Antibody substitutions at the surface of a bacterial SMI1/KNR4 family protein

The target, a bacterial SMI1/KNR4 family protein: MRNLIQELNDLKSADTLSSDEELNSPQLFPPLSESQVKEAEHELGFQLTDTLRRIFTGVANGGFGPQYGLLGLKGGMRNEDGKDVVGQYLSYRQPDPDDEFWQWPEALLPLGQLGCAMYLCVDCSTPQGPVTWFEPNSRSDIDTPWDDAFIPFADSTEEWLFSWIDGDDLFDRHVNDG

The starting antibody Fv, heavy and light variable domains: VH: EVQLVESGGGLIQPGGSLRLSCVVSGFKRSPFMLSWIRQAPGKGLEWVSVIIGNSYKLYADSVKGRFTISRDSSQNTLYLQMNSLRAEDTAVYYCARLNKEKDAWGQGTLVTVSS VL: DIQMTQSPSPLSASVGDRVTITCQASQDIRKHLNWYQQKPGKAPKLLIHDATTLQAGVPSRFSGSGSGTDFTFTISSLQPEDIATYYCQQDYLIPLTFGGGTKVEIK

This is the structural model for those sequences.
């Protein structure tokens, strides 16, 4: 019934599409071509979900969304370390020689910037793109697996972004129901 | 243009309770993350608590189990419920949006715990 | 929790002096280190974020450097209005934590 891409473009046309935590010079990044998205998928080693592909080609290359906004692909929004979403994913996929338990899940894209080393991540191995909250402080001890740092957040990317558009607090659902 | 205004401080005896409020204004959406930071007289800054969204809450060990952070349903007022107060809780309490370019602090409200 | 250790504390200097304050984190926090200035009776004011980036309107005599665990805050030429206590603060991981502070006084 609802069309996420249409609602995001309605916000864009009204000049109200931005991140929640506005930066000093917040701006949207131009949408990408299909070939630019395919280039990013080649670097990642997996395909983006249809929803993410439509966002990057039809709305913007990051710079809007919850908290500090979505990271972009090449040429788009970058995090505080200067990495786009491809760079951040590939960095997390590197083994940590000082932590044998560090193993970033395959095809889990660290897309939404929460700050404090936290991300809302999209699982691109599933067509709906379920969203996982990466919260590194939820890990109970350095000698344990990282499983507790990955908190289920939303059943799909569309649920996540519609909730953001509607002003709903999905964090409330996960904490109060736990 | 974001403004934070604390209130609710005062003199209280040990074991008492007090609720601090912080009214946040001047933003388009409620800040995602809001914190309480305190400063004992003549001492440094000590983080006390943070709320992320409406429900994810963390506390310093020194206040855990005694203090509760919350927001009202409009998310424009932040609260700190302080129970079982001790002399070492005496401090100026700040609410803050700890955000790079948009960092903002209130002016603080003094809580004095003394018999 | 990430512990932040500042030195020196306190510090006395003359107007015009170069002032250097250091901050050490108990673990790698990359560049997620901020510097605050606090004058008596006032709320802290953010001067520098992400180790090196000056806030808008902050004079160029203030600078920051470092990454990982070791960070430095510098006032190139101390002015009378710079008398304050300075705090480092990390925002790499929650809980956000502060250094113990460095009170800068005029000698």
């Amino acid at each position: 019934m609802r069309n996420l891409i249409q609602e995001l473009n309605d916000l864009k046309s009204a000049d109200t599409l931005s991140s929640d935590e506005e930066l000093n010079s917040p701006q949207l990044f131009p949408p990408l071509s299909e070939s630019q998205v395919k280039e990013a998928e080649h670097e990642l080693g997996f395909q983006l979900t249809d929803t993410l592909r439509r966002i990057f080609t039809g709305v913007a290359n990051g710079g809007f969304g919850p908290q500090y906004g979505l990271l972009g692909l090449k040429g788009g929004m970058r995090n505080e370390d200067g990495k786009d979403v491809v760079g951040q994913y590939l960095s997390y996929r590197q083994p940590d020689p000082d932590d044998e338990f560090w193993q970033w899940p395959e095809a889990l894209l660290p897309l939404g910037q929460l700050g404090c080393a936290m991300y809302l991540c999209v699982d691109c191995s599933t067509p709906q793109g379920p969203v996982t909250w990466f919260e590194p402080n939820s890990r109970s001890d350095i000698d344990t697996p990282w499983d507790d740092a990955f908190i289920p957040f939303a059943d799909s990317t569309e649920e996540w972004l519609f909730s953001w558009i509607d002003g709903d607090d999905l964090f409330d659902r996960h904490v109060n129901d736990g | 243009e974001v403004q934070l205004v604390e209130s609710g401080g005062g003199l209280i005896q040990p074991g008492g309770s007090l609720r601090l409020s912080c009214v946040v204004s001047g933003f388009k959406r409620s800040p995602f993350m809001l914190s309480w930071i305190r400063q004992a007289p003549g001492k440094g800054l000590e983080w006390v608590s943070v709320i992320i969204g409406n429900s994810y809450k963390l506390y310093a060990d020194s206040v855990k189990g005694r203090f509760t952070i919350s927001r009202d349903s409009s998310q424009n007022t932040l609260y700190l419920q302080m129970n079982s107060l001790r002399a070492e809780d005496t401090a100026v309490y700040y609410c803050a949006r700890l955000n790079k370019e948009k960092d903002a602090w209130g002016q603080g409200t003094l809580v004095t715990v003394s018999s | 929790d990430i512990q932040m250790t500042q030195s020196p504390s306190p510090l006395s200097a003359s107007v015009g002096d170069r002032v250097t304050i250091t901050c050490q984190a108990s673990q790698d926090i990359r560049k997620h280190l901020n510097w605050y200035q606090q004058k008596p009776g006032k709320a802290p004011k953010l001067l520098i974020h992400d180790a090196t980036t000056l806030q808008a309107g902050v004079p160029s005599r203030f600078s920051g450097s470092g990454s990982g665990t070791d960070f430095t805050f510098t006032i190139s030429s101390l002015q009378p209005e710079d008398i304050a206590t300075y705090y480092c603060q990390q925002d790499y991981l929650i809980p956000l934590t502060f250094g113990g502070g460095t009170k800068v006084e005029i000698k």

The site combines acidic target residues, including Glu21, Glu80, Asp81, Glu135 and Asp172, with hydrophobic ones such as Leu114, Met118, Trp133 and Phe171. Structures and outcomes here all come from computational prediction, and none is measured. Numbering runs sequentially along each chain, and antibody residues are marked heavy or light. Each variant is built on and compared with the reference, the best design so far.

1. What does heavy G53V do in CDR-H2? It is expected to enhance affinity. Glycine only grazes target Asp169, whereas valine packs against both Asp169 and Phe171, probably filling space that glycine leaves empty. Next door, heavy Asn54 trades its backbone hydrogen bond to Asp169 for backbone and side-chain bonds to Asp172. This variant becomes the reference.

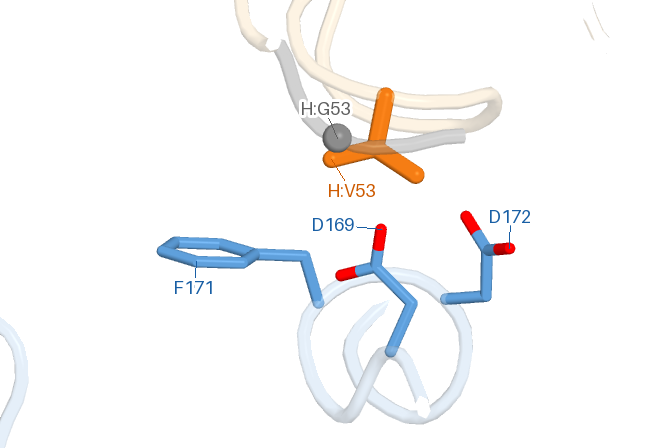
Heavy G53V beside target Asp169, Phe171 and Asp172, with the old side chain gray, the new one orange and target residues blue. Each close-up shows one of several predicted models, with close polar atoms joined by dashes; the discussion ignores those that don't recur across predictions.

2. How does light H32F fare in CDR-L1? It is predicted to be severely damaging. Histidine rests against target Glu80 and hydrogen-bonds to it, while the variant cannot be placed on the target with confidence. Phenylalanine keeps a ring but has no polar atoms, which likely suits this acidic patch poorly. The histidine stays.

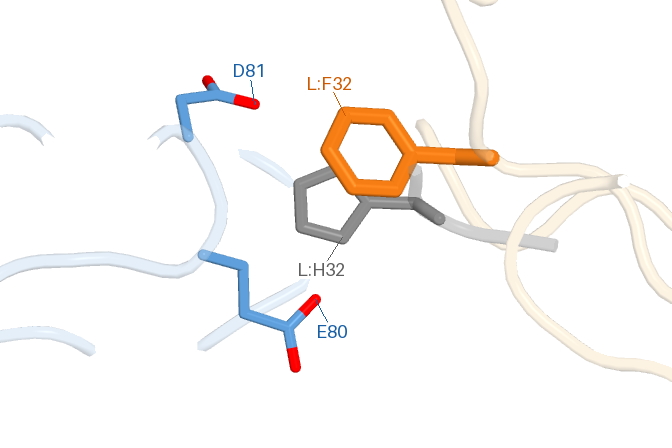
Light H32F with target Glu80 and Asp81.

3. What happens when heavy F32Y, N54Y and S55R are combined? They are expected to hurt badly. In the reference, heavy Phe32 lies against target Gln67, Leu114 and Phe171, while heavy Asn54 and Ser55 both hydrogen-bond to Asp172. Larger side chains could crowd either spot, but no reliable complex emerges, and this variant alone cannot apportion the blame.

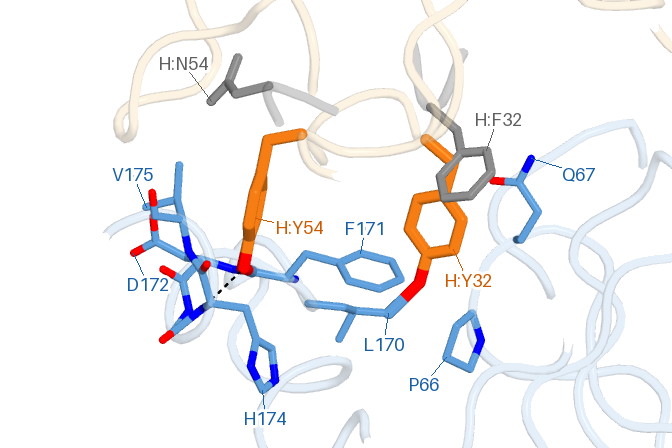
Heavy F32Y and N54Y near target Gln67, Phe171, Asp172 and Val175.

4. What about heavy F32H and S55N together with light R30E? This set is predicted to be highly damaging, and its binding mode is uncertain. Histidine makes heavy position 32 more polar, and asparagine enlarges the serine beside target Asp172 and Val175. Glutamate replaces light Arg30's salt bridge to target Asp81 with a like charge, though it might suit nearby Lys83. Any of these could contribute.

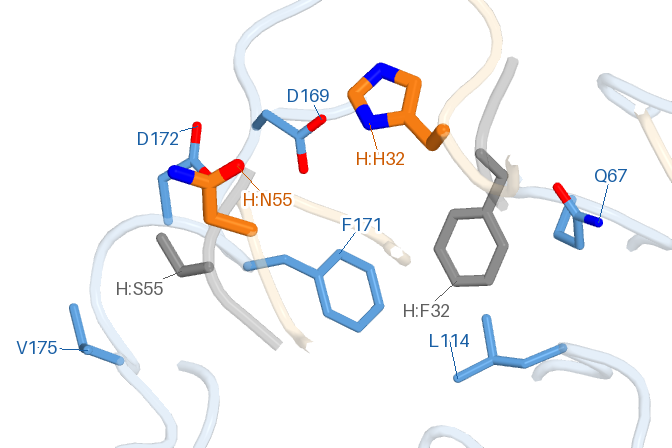
Heavy F32H and S55N laid onto the reference pose, near target Gln67, Leu114, Phe171, Asp172 and Val175.

5. What does heavy F32Y do alone in CDR-H1? It is expected to reduce affinity sharply. Adding just a hydroxyl to the ring that contacts target Gln67, Leu114 and Phe171 leaves no dependable model of the complex. The spot may lack room or a partner for that polar group. This substitution would suffice to account for the outcome of variant 3.

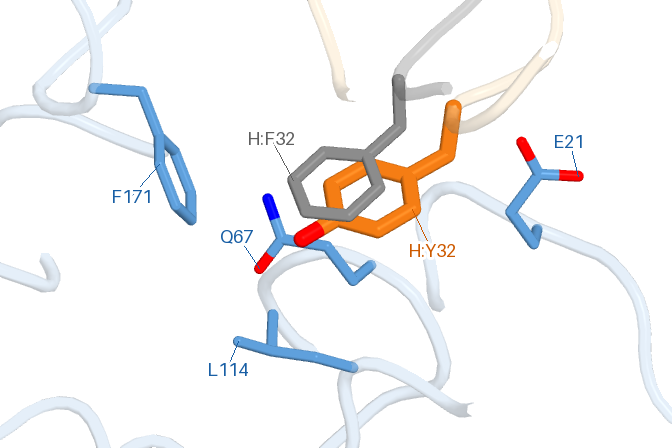
Heavy F32Y with target Glu21, Gln67, Leu114 and Phe171.

6. How does heavy F32Q compare with the reference? It too is expected to hurt greatly, and the antibody finds no convincing position. Glutamine is flexible and polar, and presumably cannot reproduce the flat, nonpolar face that phenylalanine offers target Leu114 and Phe171. Heavy Phe32 remains.

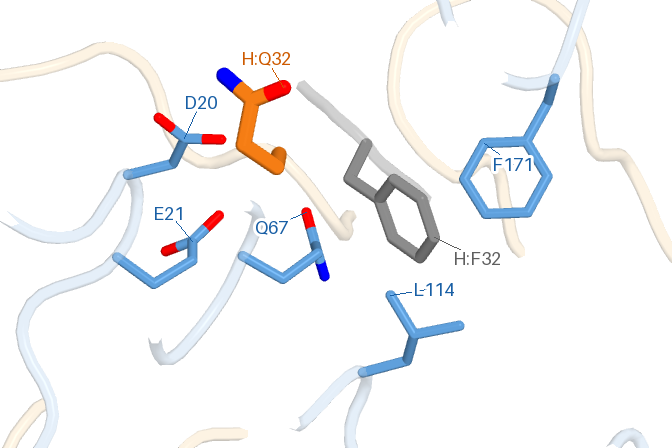
Heavy F32Q with target Asp20, Glu21, Gln67, Leu114 and Phe171.

7. What comes of heavy K57T and K102L with light D50N? The combination is predicted to be advantageous. Heavy Lys57 hardly reaches target Asn176, whereas Thr57 hydrogen-bonds to it through its backbone. Heavy position 102 goes from brushing Asp20 and Glu21 to no stable contact. Light Asn50 still packs against target Glu80, plausibly without the repulsion aspartate brings. Heavy Met33 and Tyr56 gain packing on Met118 and Ile151, respectively, while light Arg30 loses its salt bridge and light His32 leaves Glu80. No single substitution can take the credit, and all three enter the reference.

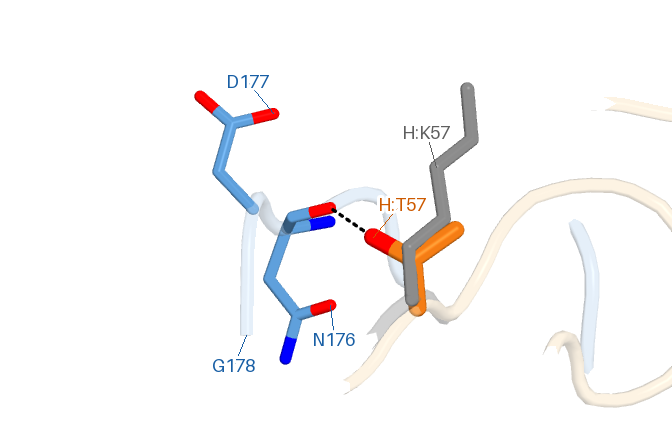
Heavy K57T with target Asn176, Asp177 and Gly178.

8. Where does heavy L58N, in CDR-H2, lead? It is expected to reduce affinity substantially. Leucine packs against target Asn137, and with asparagine the complex is no longer modelled with confidence. The two side chains are similar in size, so leucine's nonpolar surface may matter even beside a polar loop.

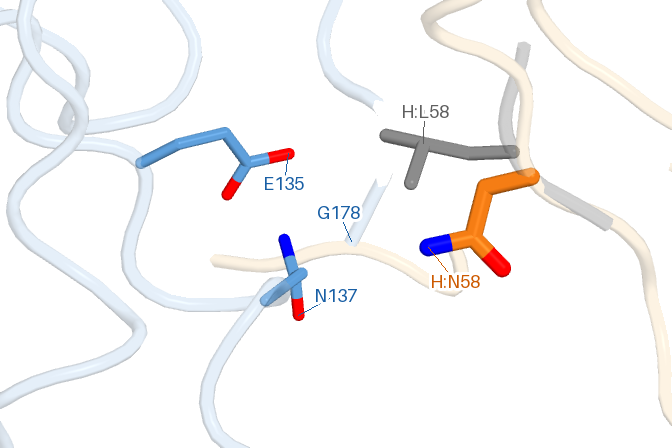
Heavy L58N with target Glu135, Asn137 and Gly178.

9. What is the effect of light I94Q in CDR-L3? It is predicted to be very damaging. Glutamine keeps isoleucine's packing on target Cys116 and Asn137 and its backbone hydrogen bond to Asn137, so the local contacts do not explain the result. Farther away, heavy Leu98 gains contact with Cys116, but heavy Val53 leaves Asp169 and heavy Asn54 loses its hydrogen bonds to Asp172. The antibody may sit slightly differently as a whole.

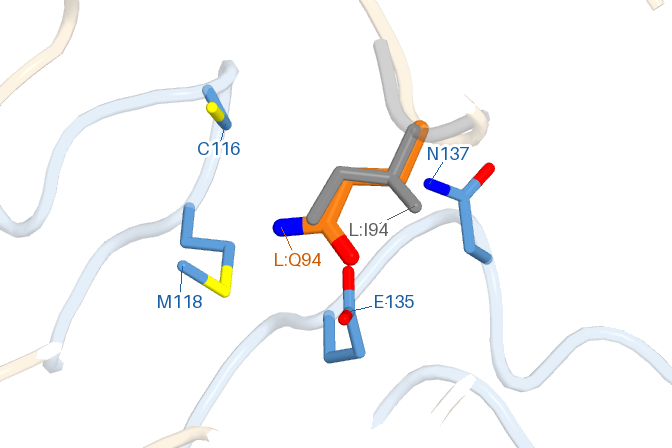
Light I94Q with target Cys116, Met118, Glu135 and Asn137.

10. How do heavy F32L and L58N fare alongside light L93F? They are expected to hurt severely, and no trustworthy arrangement results. Heavy position 32 loses its ring beside target Leu114 and Phe171, while light position 93 gains one where leucine touches Pro136. Since L58N is already predicted to be damaging alone, the other two substitutions cannot be judged.

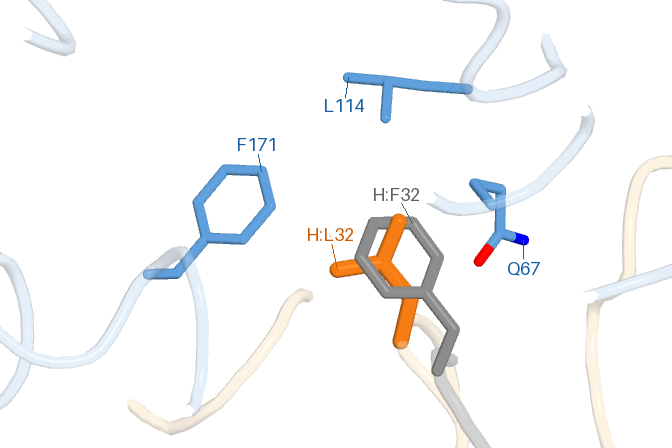
Heavy F32L with target Gln67, Leu114 and Phe171.

11. What does light L93R do in CDR-L3? It is expected to help. Arginine packs on target Pro136 just as leucine does, while heavy Ser55 and Lys64 lose hydrogen bonds to Asp172 and Gly178, respectively. These contacts do not account for the gain. A positive charge may suit this acidic target, although no new salt bridge appears. This variant is the new reference.

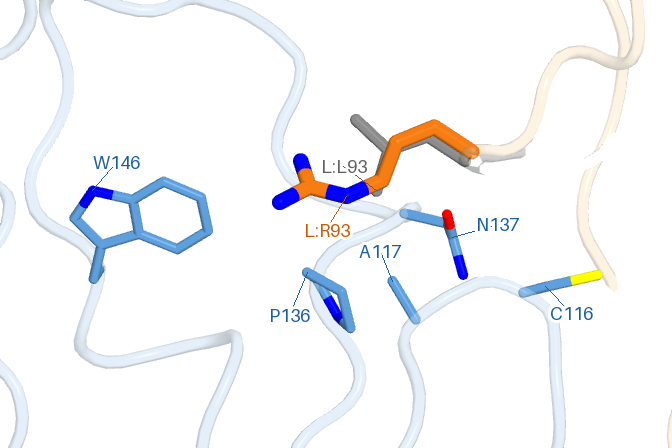
Light L93R with target Cys116, Ala117, Pro136, Asn137 and Trp146.

12. What follows from heavy L58F? A large loss of affinity is predicted. Leucine, now resting on target Ser138, gives way to a ring that contacts Glu135 and Asn137 instead. Heavy Val53 parts from Asp169, and heavy Asn54 loses its packing and backbone hydrogen bond with Asp172, suggesting that the extra bulk displaces CDR-H2. Taken with L58N, this points to a need for both moderate size and nonpolar character.

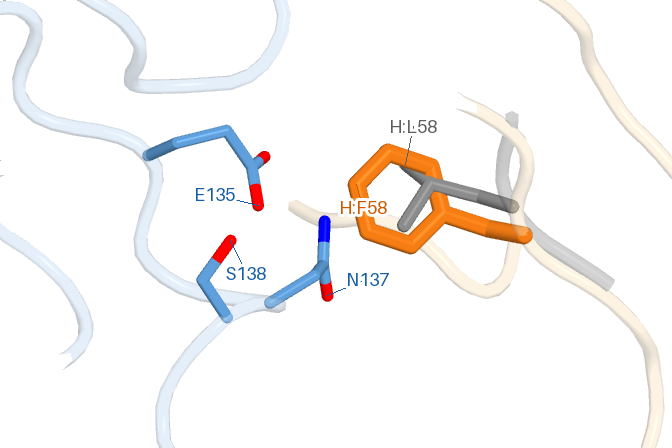
Heavy L58F with target Glu135, Asn137 and Ser138.

13. How does light R30T fare in CDR-L1? It is predicted to be tolerated, with essentially no change. Arginine by now only packs against target Asp81, and threonine keeps that contact and adds a hydrogen bond. Elsewhere, heavy Ile52 and Tyr56 gain packing on Phe171 and His174, respectively, but heavy Arg97 loses its salt bridge to Glu21. The gains and losses may cancel, and the reference keeps arginine.

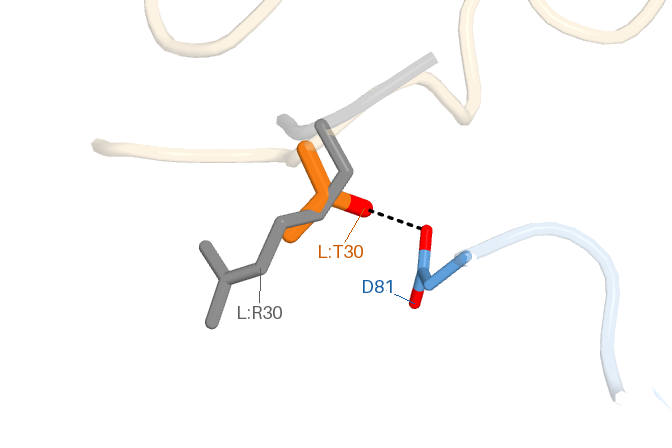
Light R30T with target Asp81.

14. What do heavy V53K and N99L do together with light D91I? They are expected to reduce affinity markedly. Heavy Lys53 still touches target Asp169 and Phe171, but loses valine's contact with Asp172 and forms no salt bridge. In CDR-H3, heavy Leu99 packs on target Tyr68 without the backbone and side-chain hydrogen bonds that asparagine makes. Light position 91 only skims Cys116 either way. The lost bonds are a plausible cause, though no substitution is isolated.

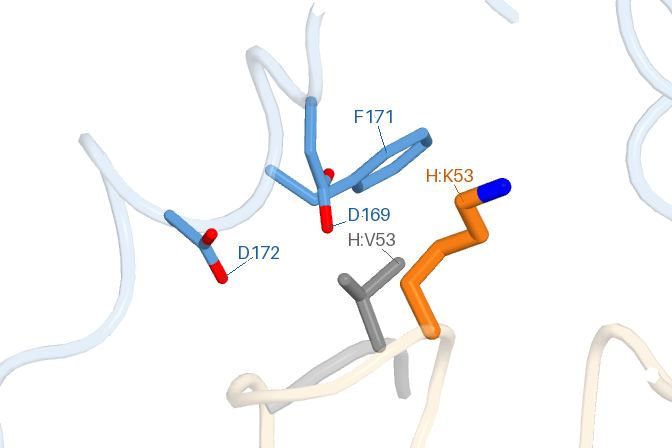
Heavy V53K with target Asp169, Phe171 and Asp172.

15. What about heavy Y56W with light N50Q and Y92G? The trio is predicted to be strongly damaging, leaving the binding mode unresolved. Heavy Tyr56 packs among target Trp133, Glu135, Ile151 and Asn176 and hydrogen-bonds to Glu135, a fit that the larger tryptophan may not match. Glutamine lengthens light Asn50, which bonds to the backbone of Glu80. Glycine removes a ring that scarcely contacts Cys116 and Ala117 but might support its own loop. Their separate effects are unknown.

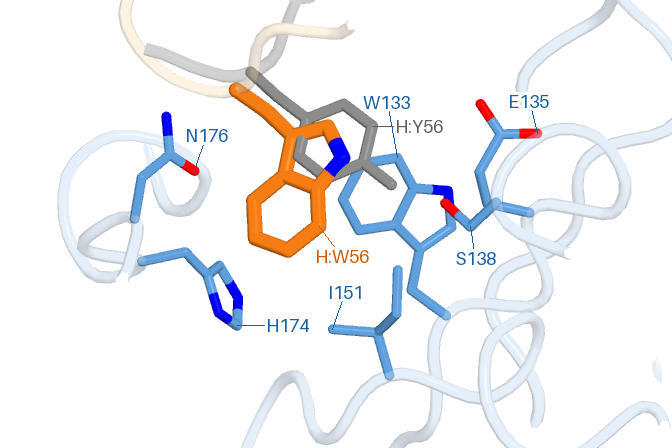
Heavy Y56W with target Trp133, Glu135, Ser138, Ile151, His174 and Asn176.

16. What does heavy Y56E do in CDR-H2? It is expected to hurt considerably, with no credible placement on the target. Glutamate removes the aromatic surface facing target Trp133 and Ile151 and would put a negative charge near Glu135, tyrosine's hydrogen-bond partner. Both changes probably count against it, and tyrosine stays.

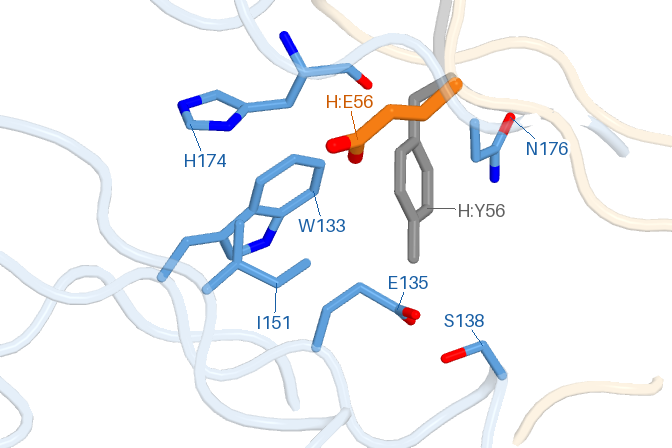
Heavy Y56E laid onto the reference pose, with target Trp133, Glu135, Ser138, Ile151, His174 and Asn176.

The best design overall is variant 11, carrying heavy G53V, K57T and K102L with light D50N and L93R. Its interface is modelled with confidence, and it is predicted to be far better than the starting antibody.

Its sequence: VH: EVQLVESGGGLIQPGGSLRLSCVVSGFKRSPFMLSWIRQAPGKGLEWVSVIIVNSYTLYADSVKGRFTISRDSSQNTLYLQMNSLRAEDTAVYYCARLNKELDAWGQGTLVTVSS VL: DIQMTQSPSPLSASVGDRVTITCQASQDIRKHLNWYQQKPGKAPKLLIHNATTLQAGVPSRFSGSGSGTDFTFTISSLQPEDIATYYCQQDYRIPLTFGGGTKVEIK

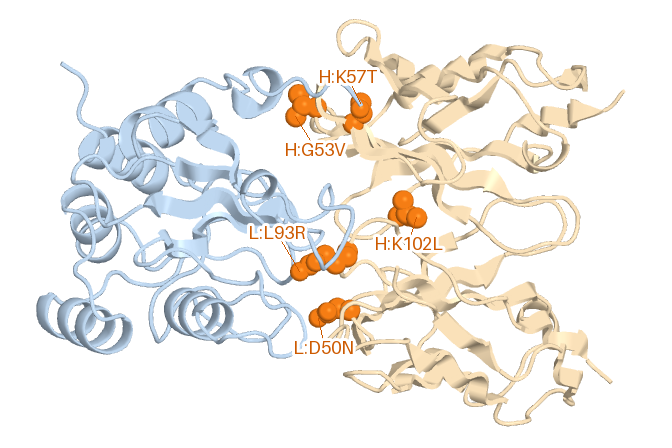
The whole final complex, with the target pale blue, the antibody pale orange and side chains that differ from the start as orange spheres.

What does this target want from a binder? The predictions favor well-fitted hydrophobic side chains: phenylalanine at heavy 32 against target Leu114 and Phe171, valine at heavy 53 beside Phe171, and tyrosine at heavy 56 between Trp133, Ile151 and Glu135. They also favor leucine at heavy 58 and isoleucine at light 94, along the loop around target Asn137.

Around these, the preferred model uses polar partners. Heavy Asn54 bonds to target Asp172, heavy Thr57 to Asn176 and heavy Asn99 to Tyr68, while light His32 and Asn50 meet Asp81 and Glu80. Heavy Arg29, Arg97 and Lys100 form salt bridges with Asp20, Glu21 and Glu80, respectively, though these are never varied. Light 93 does better with arginine than leucine, and light 30 accepts arginine or threonine.

The predictions argue against polar replacements at heavy 32, heavy 58 and light 94, an aromatic ring at heavy 58, phenylalanine at light 32, and an acidic side chain at heavy 56. They also favor preserving the contacts of CDR-H2 with target Asp169 and Asp172, which weaken in several poorly faring variants even when the substitution lies elsewhere.